A protein surface that mixes exposed charges with small nonpolar patches poses a chemical problem. A binder must cover the patches while compensating each charged group for the water it displaces. The target here, the liver-like fatty acid-binding protein of Diabrotica, offers such a surface across its strands and loops. All structures and binding outcomes that follow are computed, and none has been measured.

Target sequence: MIPSGSYTVSDKGTFQDYLKAIGYSGDVVIFTLDVIHDGDRFTINEKHGDRVKSTTFTVGEEFDEIIMGKPVPSMASIDNDTLTIKNGDTTKTFTVTPTGLEILYKTQNASGTLIFKKD

Starting antibody Fv: VH: EVQLQQSGAELVRPGASVKLSCTASGFTFTNYGMHWVKQRPEQGLEWIGRILPEYGVTRYAPKFQDKATITADTSSNTAYLQLSSLTSEDTAVYYCTRKYMGKPSGLDYWGQGTTLTVSS VL: DIQMTQTTSSLSASLGDRVTISCRASQDIDYRLNWYQQKPDGTVKLLIYYADDLQSGVPSRFSGSGSGTDYSLTISNLEQEDIATYFCQQDYNRIATFGGGTKVEIK

Structure prediction before any mutation:
Amino acid sequence: MIPSGSYTVSDKGTFQDYLKAIGYSGDVVIFTLDVIHDGDRFTINEKHGDRVKSTTFTVGEEFDEIIMGKPVPSMASIDNDTLTIKNGDTTKTFTVTPTGLEILYKTQNASGTLIFKKD
Amino acid sequence: EVQLQQSGAELVRPGASVKLSCTASGFTFTNYGMHWVKQRPEQGLEWIGRILPEYGVTRYAPKFQDKATITADTSSNTAYLQLSSLTSEDTAVYYCTRKYMGKPSGLDYWGQGTTLTVSS
Amino acid sequence: DIQMTQTTSSLSASLGDRVTISCRASQDIDYRLNWYQQKPDGTVKLLIYYADDLQSGVPSRFSGSGSGTDYSLTISNLEQEDIATYFCQQDYNRIATFGGGTKVEIK
């Protein structure tokens, strides 16, 4: 299970290559994730300086994730302490690492990782 | 080619139960929610509920909570609608339809419909 | 439970006319409004999703507009094949509801 806490991007890993492979042209910037959960209920705050994007969900219940300004149906699951969020063909898998967490982004034709250090 | 093939017409007596089926092909079944819609001429279209086949999670309109049971079998790409305690008010055409779970979308493909007649 | 109202149950228009169909939600649904066409033979097709996004394969003479509680479907140049009943539908709260439908006929 991912510990609640603050995580800051420490290594862009292969995420930039993933973004290119799916047709997105933006550079990965350093940002912070606040992960807050009580049981199966999660809040993940993506922080870019003063700007915060907040997503709240309960594992096993459909929720909306705002992607490019529009609500996208999503579902979260937990297996062996790994959190996975799925929207269609795309998954994000959150795995605890010795220094923080890693997110694996995956679609039919591409994958990439983004690595975070726990603050 | 996307297909949603629904089971054939049913003639049943009041008080019975019926199970309708909808078999999908031409798309990744587990990326979609499978929805059921009832249509009587006077009442237009009524949403019954949906299942997310990958997770087995359902949601129903309140009117159908005690009437309908939606299930799915991912090994056969088939969704089911079971209707219980049938009355003449259940006489309708029943559509299965799908909704993509990876972007904003609507019910983007509809089966041909199954006619259910409840007659004494 | 979000009520969807199409006050016009039936309308008649000539070939080539611009036709507008209205739909009102009982609360703000934040663009989560879809439009469907049902042909006389019962076949149903999605036309518009998210208020104004055209579904792939749908002719460009169909368009959607609106916000908040008030939404519209427009057929810019009515054709014979557009004889159908048109339904709006909200998916804001994951309990979908449909409008009562608007039947379009050629006079």

Residues are numbered sequentially along each chain, without an antibody numbering scheme. At the start, the target's acidic Glu62 pairs with heavy-chain Arg50 and light-chain Arg94, and its Asp64 with light-chain Arg32 and Arg94. Its basic Lys70 and Lys86 meet light-chain Asp53 and heavy-chain Glu54, respectively, while its Pro71, Pro73 and Met75 supply nonpolar surface. Each mutant is made from the best design so far, called the incumbent.

## Mutant 1

Predicted binding after heavy-chain N31R + light-chain Y50T is far worse than that of the incumbent, here the starting design. Heavy-chain Asn31 hydrogen-bonds to target Lys86 and Asp89 and rests against Gly88, while light-chain Tyr50 covers target Lys70 and Pro71. Threonine probably cannot replace that broad ring. However, the mutant has no reliable modelled placement, so its new contacts are unknown and neither mutation can be singled out.

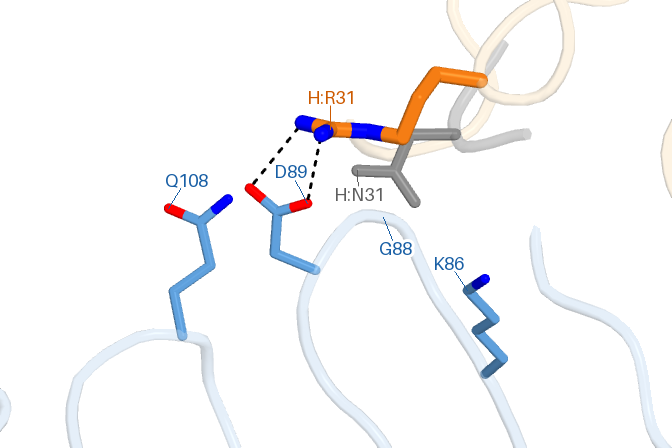
Heavy-chain N31R, with the old side chain in gray, the new one in orange, and target Lys86, Gly88 and Asp89 in blue. Dashes in these pictures mark polar contacts in a single prediction; the text follows the consensus of the predictions, so the two can differ.

## Mutant 2

With heavy-chain L52M + Y55V, binding is expected to decrease sharply relative to the incumbent. In CDR-H2, Leu52 grazes target Glu62 and Met75, and Tyr55 lies against Met75. Aromatic rings pair well with methionine's polarizable sulfur, and valine may be too short to reach it. This remains an inference, since both mutations arrive together and the complex is uncertain.

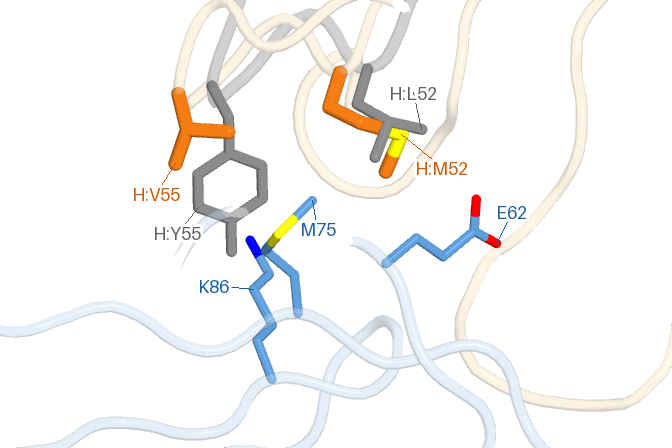
Heavy-chain L52M + Y55V beside target Glu62, Met75 and Lys86.

## Mutant 3

Heavy-chain P104E is predicted to be strongly unfavorable for binding. Pro104 in CDR-H3 leans on target Lys70, so glutamate might seem to offer a salt bridge, yet no dependable bound arrangement emerges. Proline both restrains the backbone and provides nonpolar surface, and the loop may need either property more than a charge.

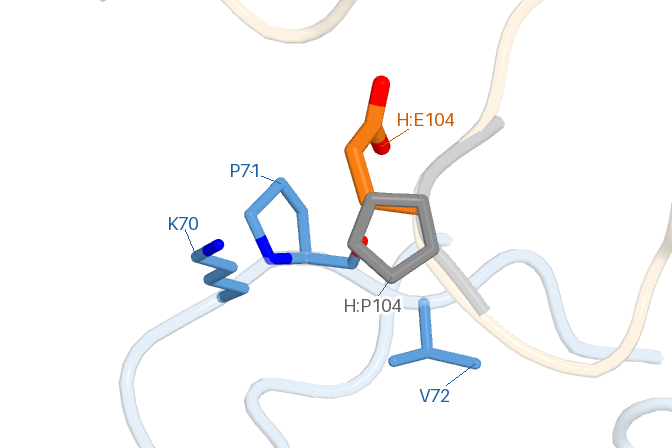
Heavy-chain P104E near target Lys70, Pro71 and Val72.

## Mutant 4

Heavy-chain N31G + light-chain Y50W, when placed in the incumbent, shifts predicted binding very unfavorably. Glycine removes the amide facing target Lys86 and Asp89. Tryptophan remains aromatic but may be too bulky for tyrosine's place against target Lys70 and Pro71. The modelled complex is too uncertain to distinguish these explanations.

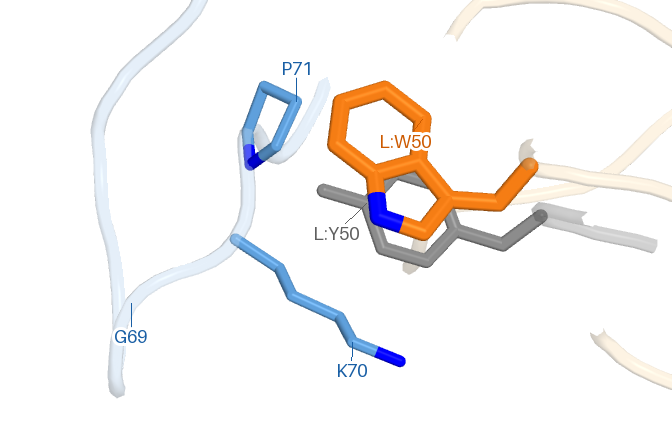
Light-chain Y50W beside target Gly69, Lys70 and Pro71.

## Mutant 5

Computed binding after heavy-chain K103N + light-chain Y50V is much worse than the incumbent's. Heavy-chain Lys103 only brushes target Val72 and Pro73, whereas light-chain Tyr50 makes substantial contact with target Lys70 and Pro71. Loss of the ring is therefore a plausible cause, though it is not isolated and the new contacts cannot be trusted.

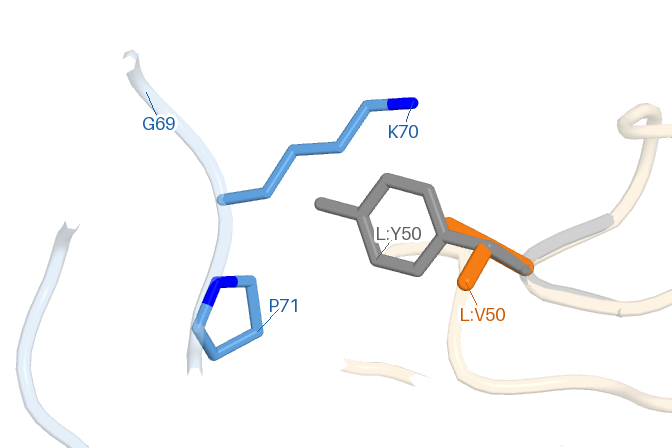
Light-chain Y50V, overlaid on the incumbent's pose, with target Gly69, Lys70 and Pro71.

## Mutant 6

Once heavy-chain N31K is introduced, binding is expected to stay about level with the incumbent. Lysine trades asparagine's hydrogen bonds to target Lys86 and Asp89, and its contact with Gly88, for a salt bridge to Asp89. Elsewhere, heavy-chain Leu52 settles against target Glu62 and heavy-chain Tyr100 leaves target Gly88. Gains and losses seem to cancel, so the starting design stays. Asn31 is evidently replaceable, which adds suspicion to the light-chain mutations in mutants 1 and 4 without proving the case.

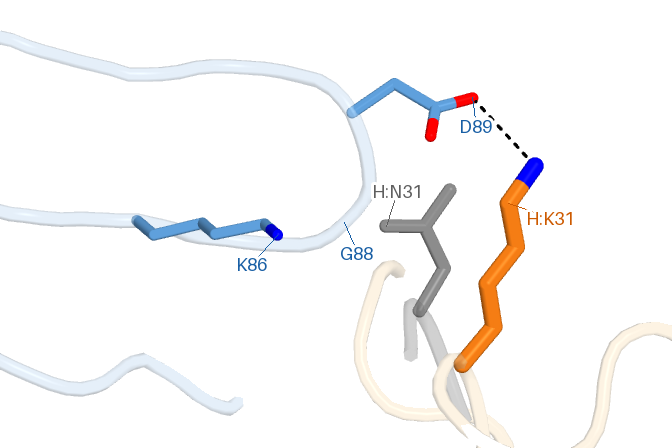
Heavy-chain N31K near target Lys86, Gly88 and Asp89.

## Mutant 7

Heavy-chain L52I + G102E is highly unfavorable for modelled binding. Leu52 sits at the fringe of target Glu62 and Met75, and Gly102 skims target Val72, Asn87 and Gly88. Glutamate could crowd this space or disfavor a backbone shape that glycine allows. Without a credible complex, an effect of isoleucine's different branching cannot be excluded.

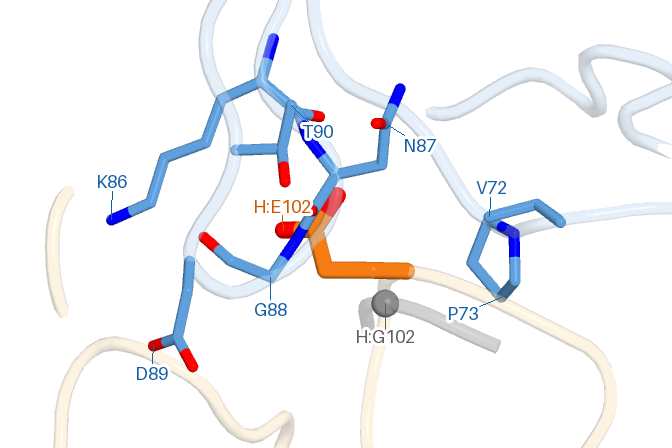
Heavy-chain G102E, overlaid on the incumbent's pose, among target Val72, Pro73, Asn87, Gly88 and Asp89.

## Mutant 8

Placing heavy-chain Y55D + K103G in the incumbent shifts expected binding steeply downward. Aspartate puts a small, charged group where a ring meets target Met75, a poor chemical match. Glycine may also loosen CDR-H3 near target Val72 and Pro73. Both ideas are tentative because the mutant's position on the target is unresolved.

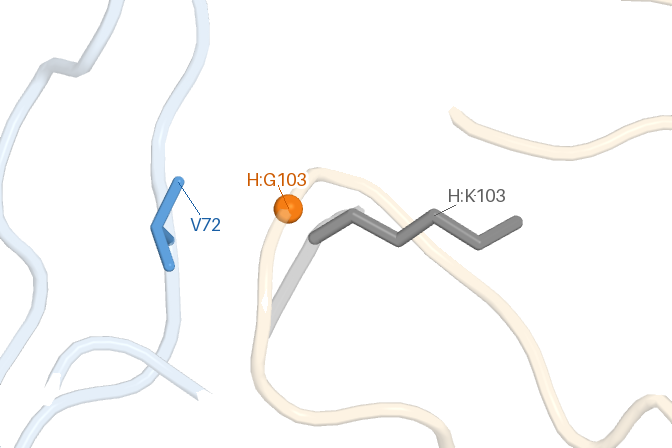
Heavy-chain K103G beside target Val72.

## Mutant 9

Predicted binding after heavy-chain Y100I + K103R is better than that of the incumbent. Ile100 gives up tyrosine's contact with target Gly88 and only grazes Pro73, while Arg103 touches target Val72 and Pro73 as lightly as lysine does. The new side chains thus explain little directly.

Their neighbors are more informative. Heavy-chain Met101 loses its backbone hydrogen bond to target Gly88, and heavy-chain Asn31 no longer rests on that glycine. In exchange, heavy-chain Gly102 forms a backbone-to-backbone hydrogen bond with target Pro73, Met101 reaches target Ser74, and Leu52 meets target Glu62. CDR-H3 appears to settle more closely along the target strand, although neither mutation can take sole credit. Both are carried forward in the new incumbent.

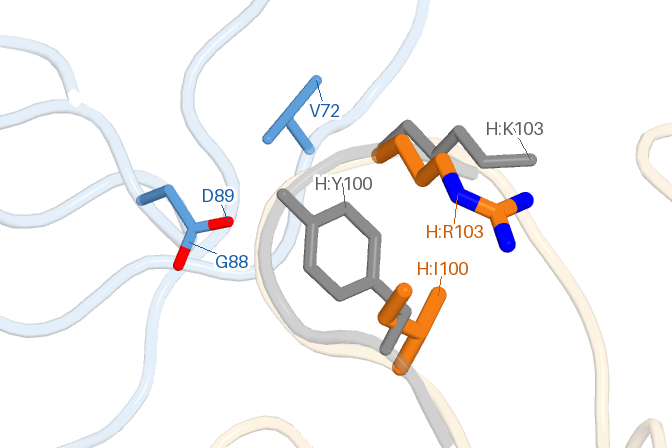
Heavy-chain Y100I + K103R with target Val72, Gly88 and Asp89.

## Mutant 10

With heavy-chain K99V + light-chain Y50W, binding is expected to fall far below that of the new incumbent. Heavy-chain Lys99 has only marginal contact with target Pro73, while light-chain Tyr50 still covers target Lys70 and Pro71. No trustworthy placement reveals the new contacts. Tryptophan has now fared badly with different partner mutations, suggesting that aromatic character alone is insufficient here.

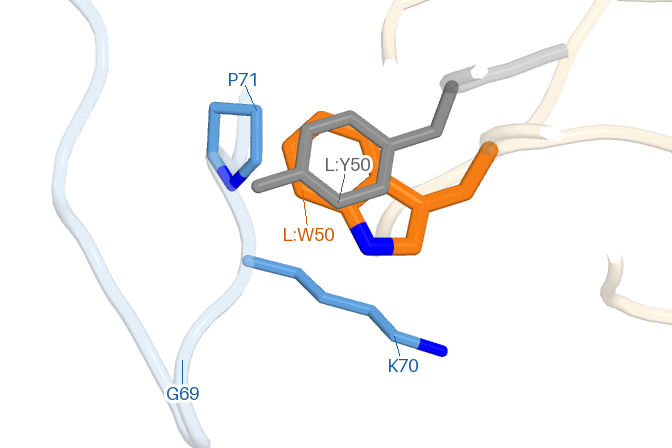
Light-chain Y50W near target Gly69, Lys70 and Pro71.

## Mutant 11

Heavy-chain E54M + light-chain R32K is computed to be very unfavorable for binding. Light-chain Lys32 preserves arginine's salt bridge to target Asp64 and its contact with Pro71. Neutral heavy-chain Met54, however, loses the salt bridge to target Lys86 and scarcely reaches it, and heavy-chain Met101 comes away from target Glu62. The broken charge pair is the likeliest explanation, though R32K may contribute.

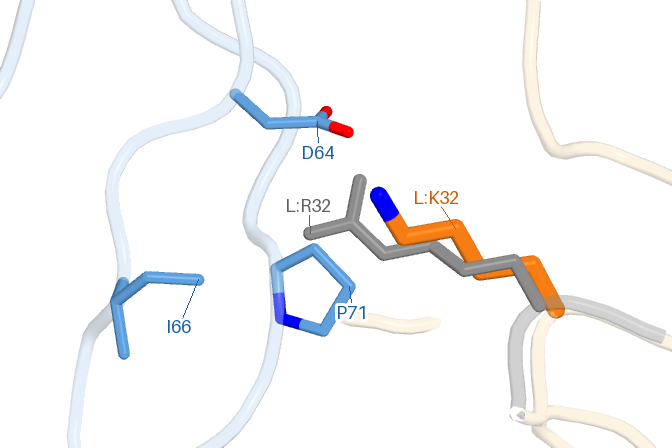
Light-chain R32K beside target Asp64, Ile66 and Pro71.

## Mutant 12

Heavy-chain R50N, when placed in the incumbent, leaves predicted binding roughly where it was. The salt bridge to target Glu62 becomes a hydrogen bond. A neutral donor may suffice because light-chain Arg94 already supplies that glutamate with a countercharge. The mutation is not kept.

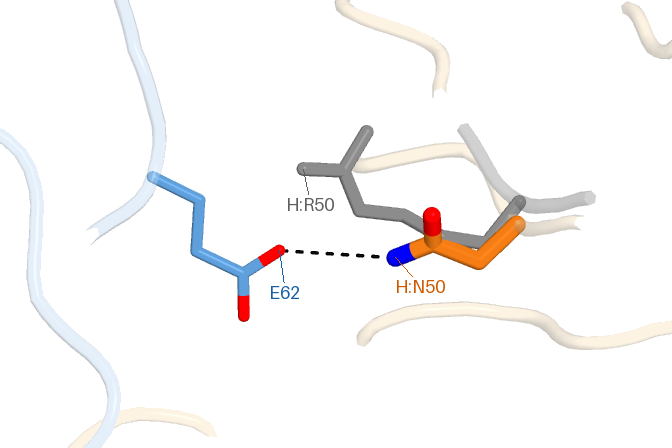
Heavy-chain R50N beside target Glu62.

## Mutant 13

Modelled binding after heavy-chain Y55H + light-chain R32K is far worse than the incumbent's. Histidine is smaller than tyrosine and may cover target Met75 less well. The structure is too doubtful to show whether lysine retains arginine's contacts with target Asp64 and Pro71. Since both mutants containing R32K fare badly, that seemingly conservative exchange is also suspect.

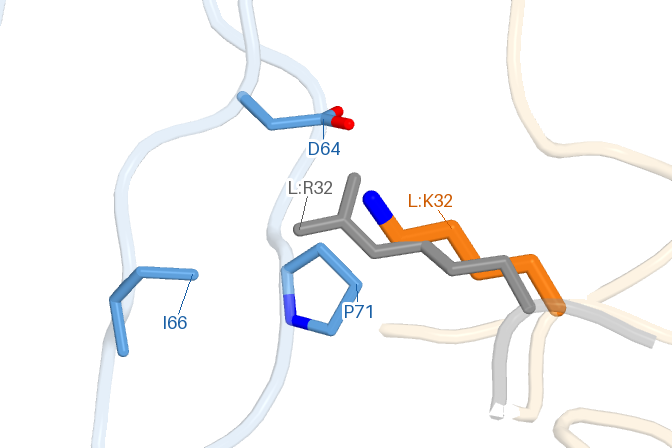
Light-chain R32K with target Asp64, Ile66 and Pro71.

## Mutant 14

Once light-chain R94K is introduced, binding is expected to increase relative to the incumbent. Lysine in this CDR-L3 position keeps the salt bridges to target Glu62 and Asp64 and still lies against Glu62 and Phe63, but loses arginine's hydrogen bonds to the backbone of the latter pair. The contacts alone do not explain the gain; perhaps the compact ammonium group fits better between the carboxylates. The mutation is kept.

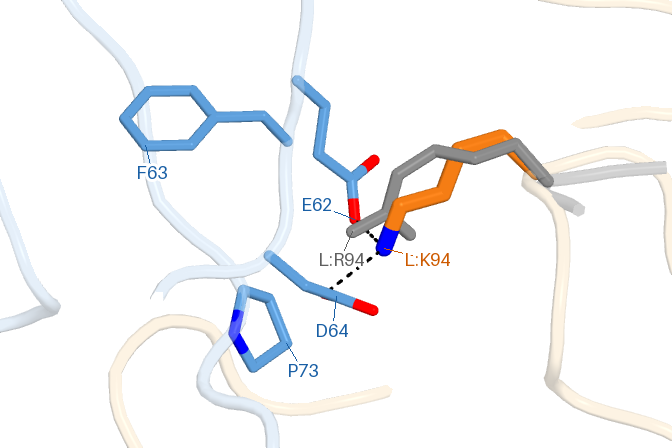
Light-chain R94K among target Glu62, Phe63, Asp64 and Pro73.

## What this target wants

The best design overall carries heavy-chain Y100I + K103R and light-chain R94K. Its predicted binding is far better than that of the start, and its interface is modelled with confidence.

Final sequence: VH: EVQLQQSGAELVRPGASVKLSCTASGFTFTNYGMHWVKQRPEQGLEWIGRILPEYGVTRYAPKFQDKATITADTSSNTAYLQLSSLTSEDTAVYYCTRKIMGRPSGLDYWGQGTTLTVSS VL: DIQMTQTTSSLSASLGDRVTISCRASQDIDYRLNWYQQKPDGTVKLLIYYADDLQSGVPSRFSGSGSGTDYSLTISNLEQEDIATYFCQQDYNKIATFGGGTKVEIK

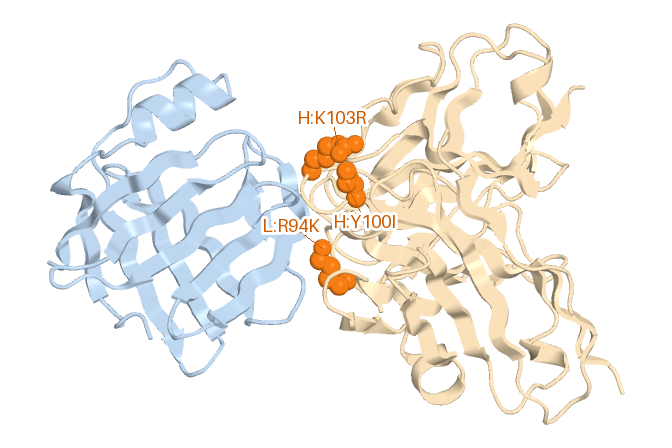
The whole final complex, with the target in pale blue, the binder in pale orange and side chains that differ from the start as orange spheres.

The predictions favor complementary charges. Light-chain Lys94 and Arg32 serve the target's acidic Glu62 and Asp64 patch, while light-chain Asp53 and heavy-chain Glu54 pair with target Lys70 and Lys86. Heavy-chain position 50 accepts either arginine or neutral asparagine.

They also favor retaining rings at light-chain Tyr50, over target Lys70 and Pro71, and at heavy-chain Tyr55, over target Met75. In CDR-H3, the preferred combination is Ile100 with Arg103, which accompanies Met101 lying across target Glu62, Pro73 and Ser74, Gly102 bonding to the target backbone, and Pro104 resting on target Lys70 and Val72.

The predictions argue most directly against glutamate at heavy-chain position 104. On the less certain evidence of paired mutations, they also discourage replacing either of those tyrosines, neutralizing heavy-chain Glu54, putting a large acidic side chain at heavy-chain position 102, or exchanging light-chain Arg32 for lysine.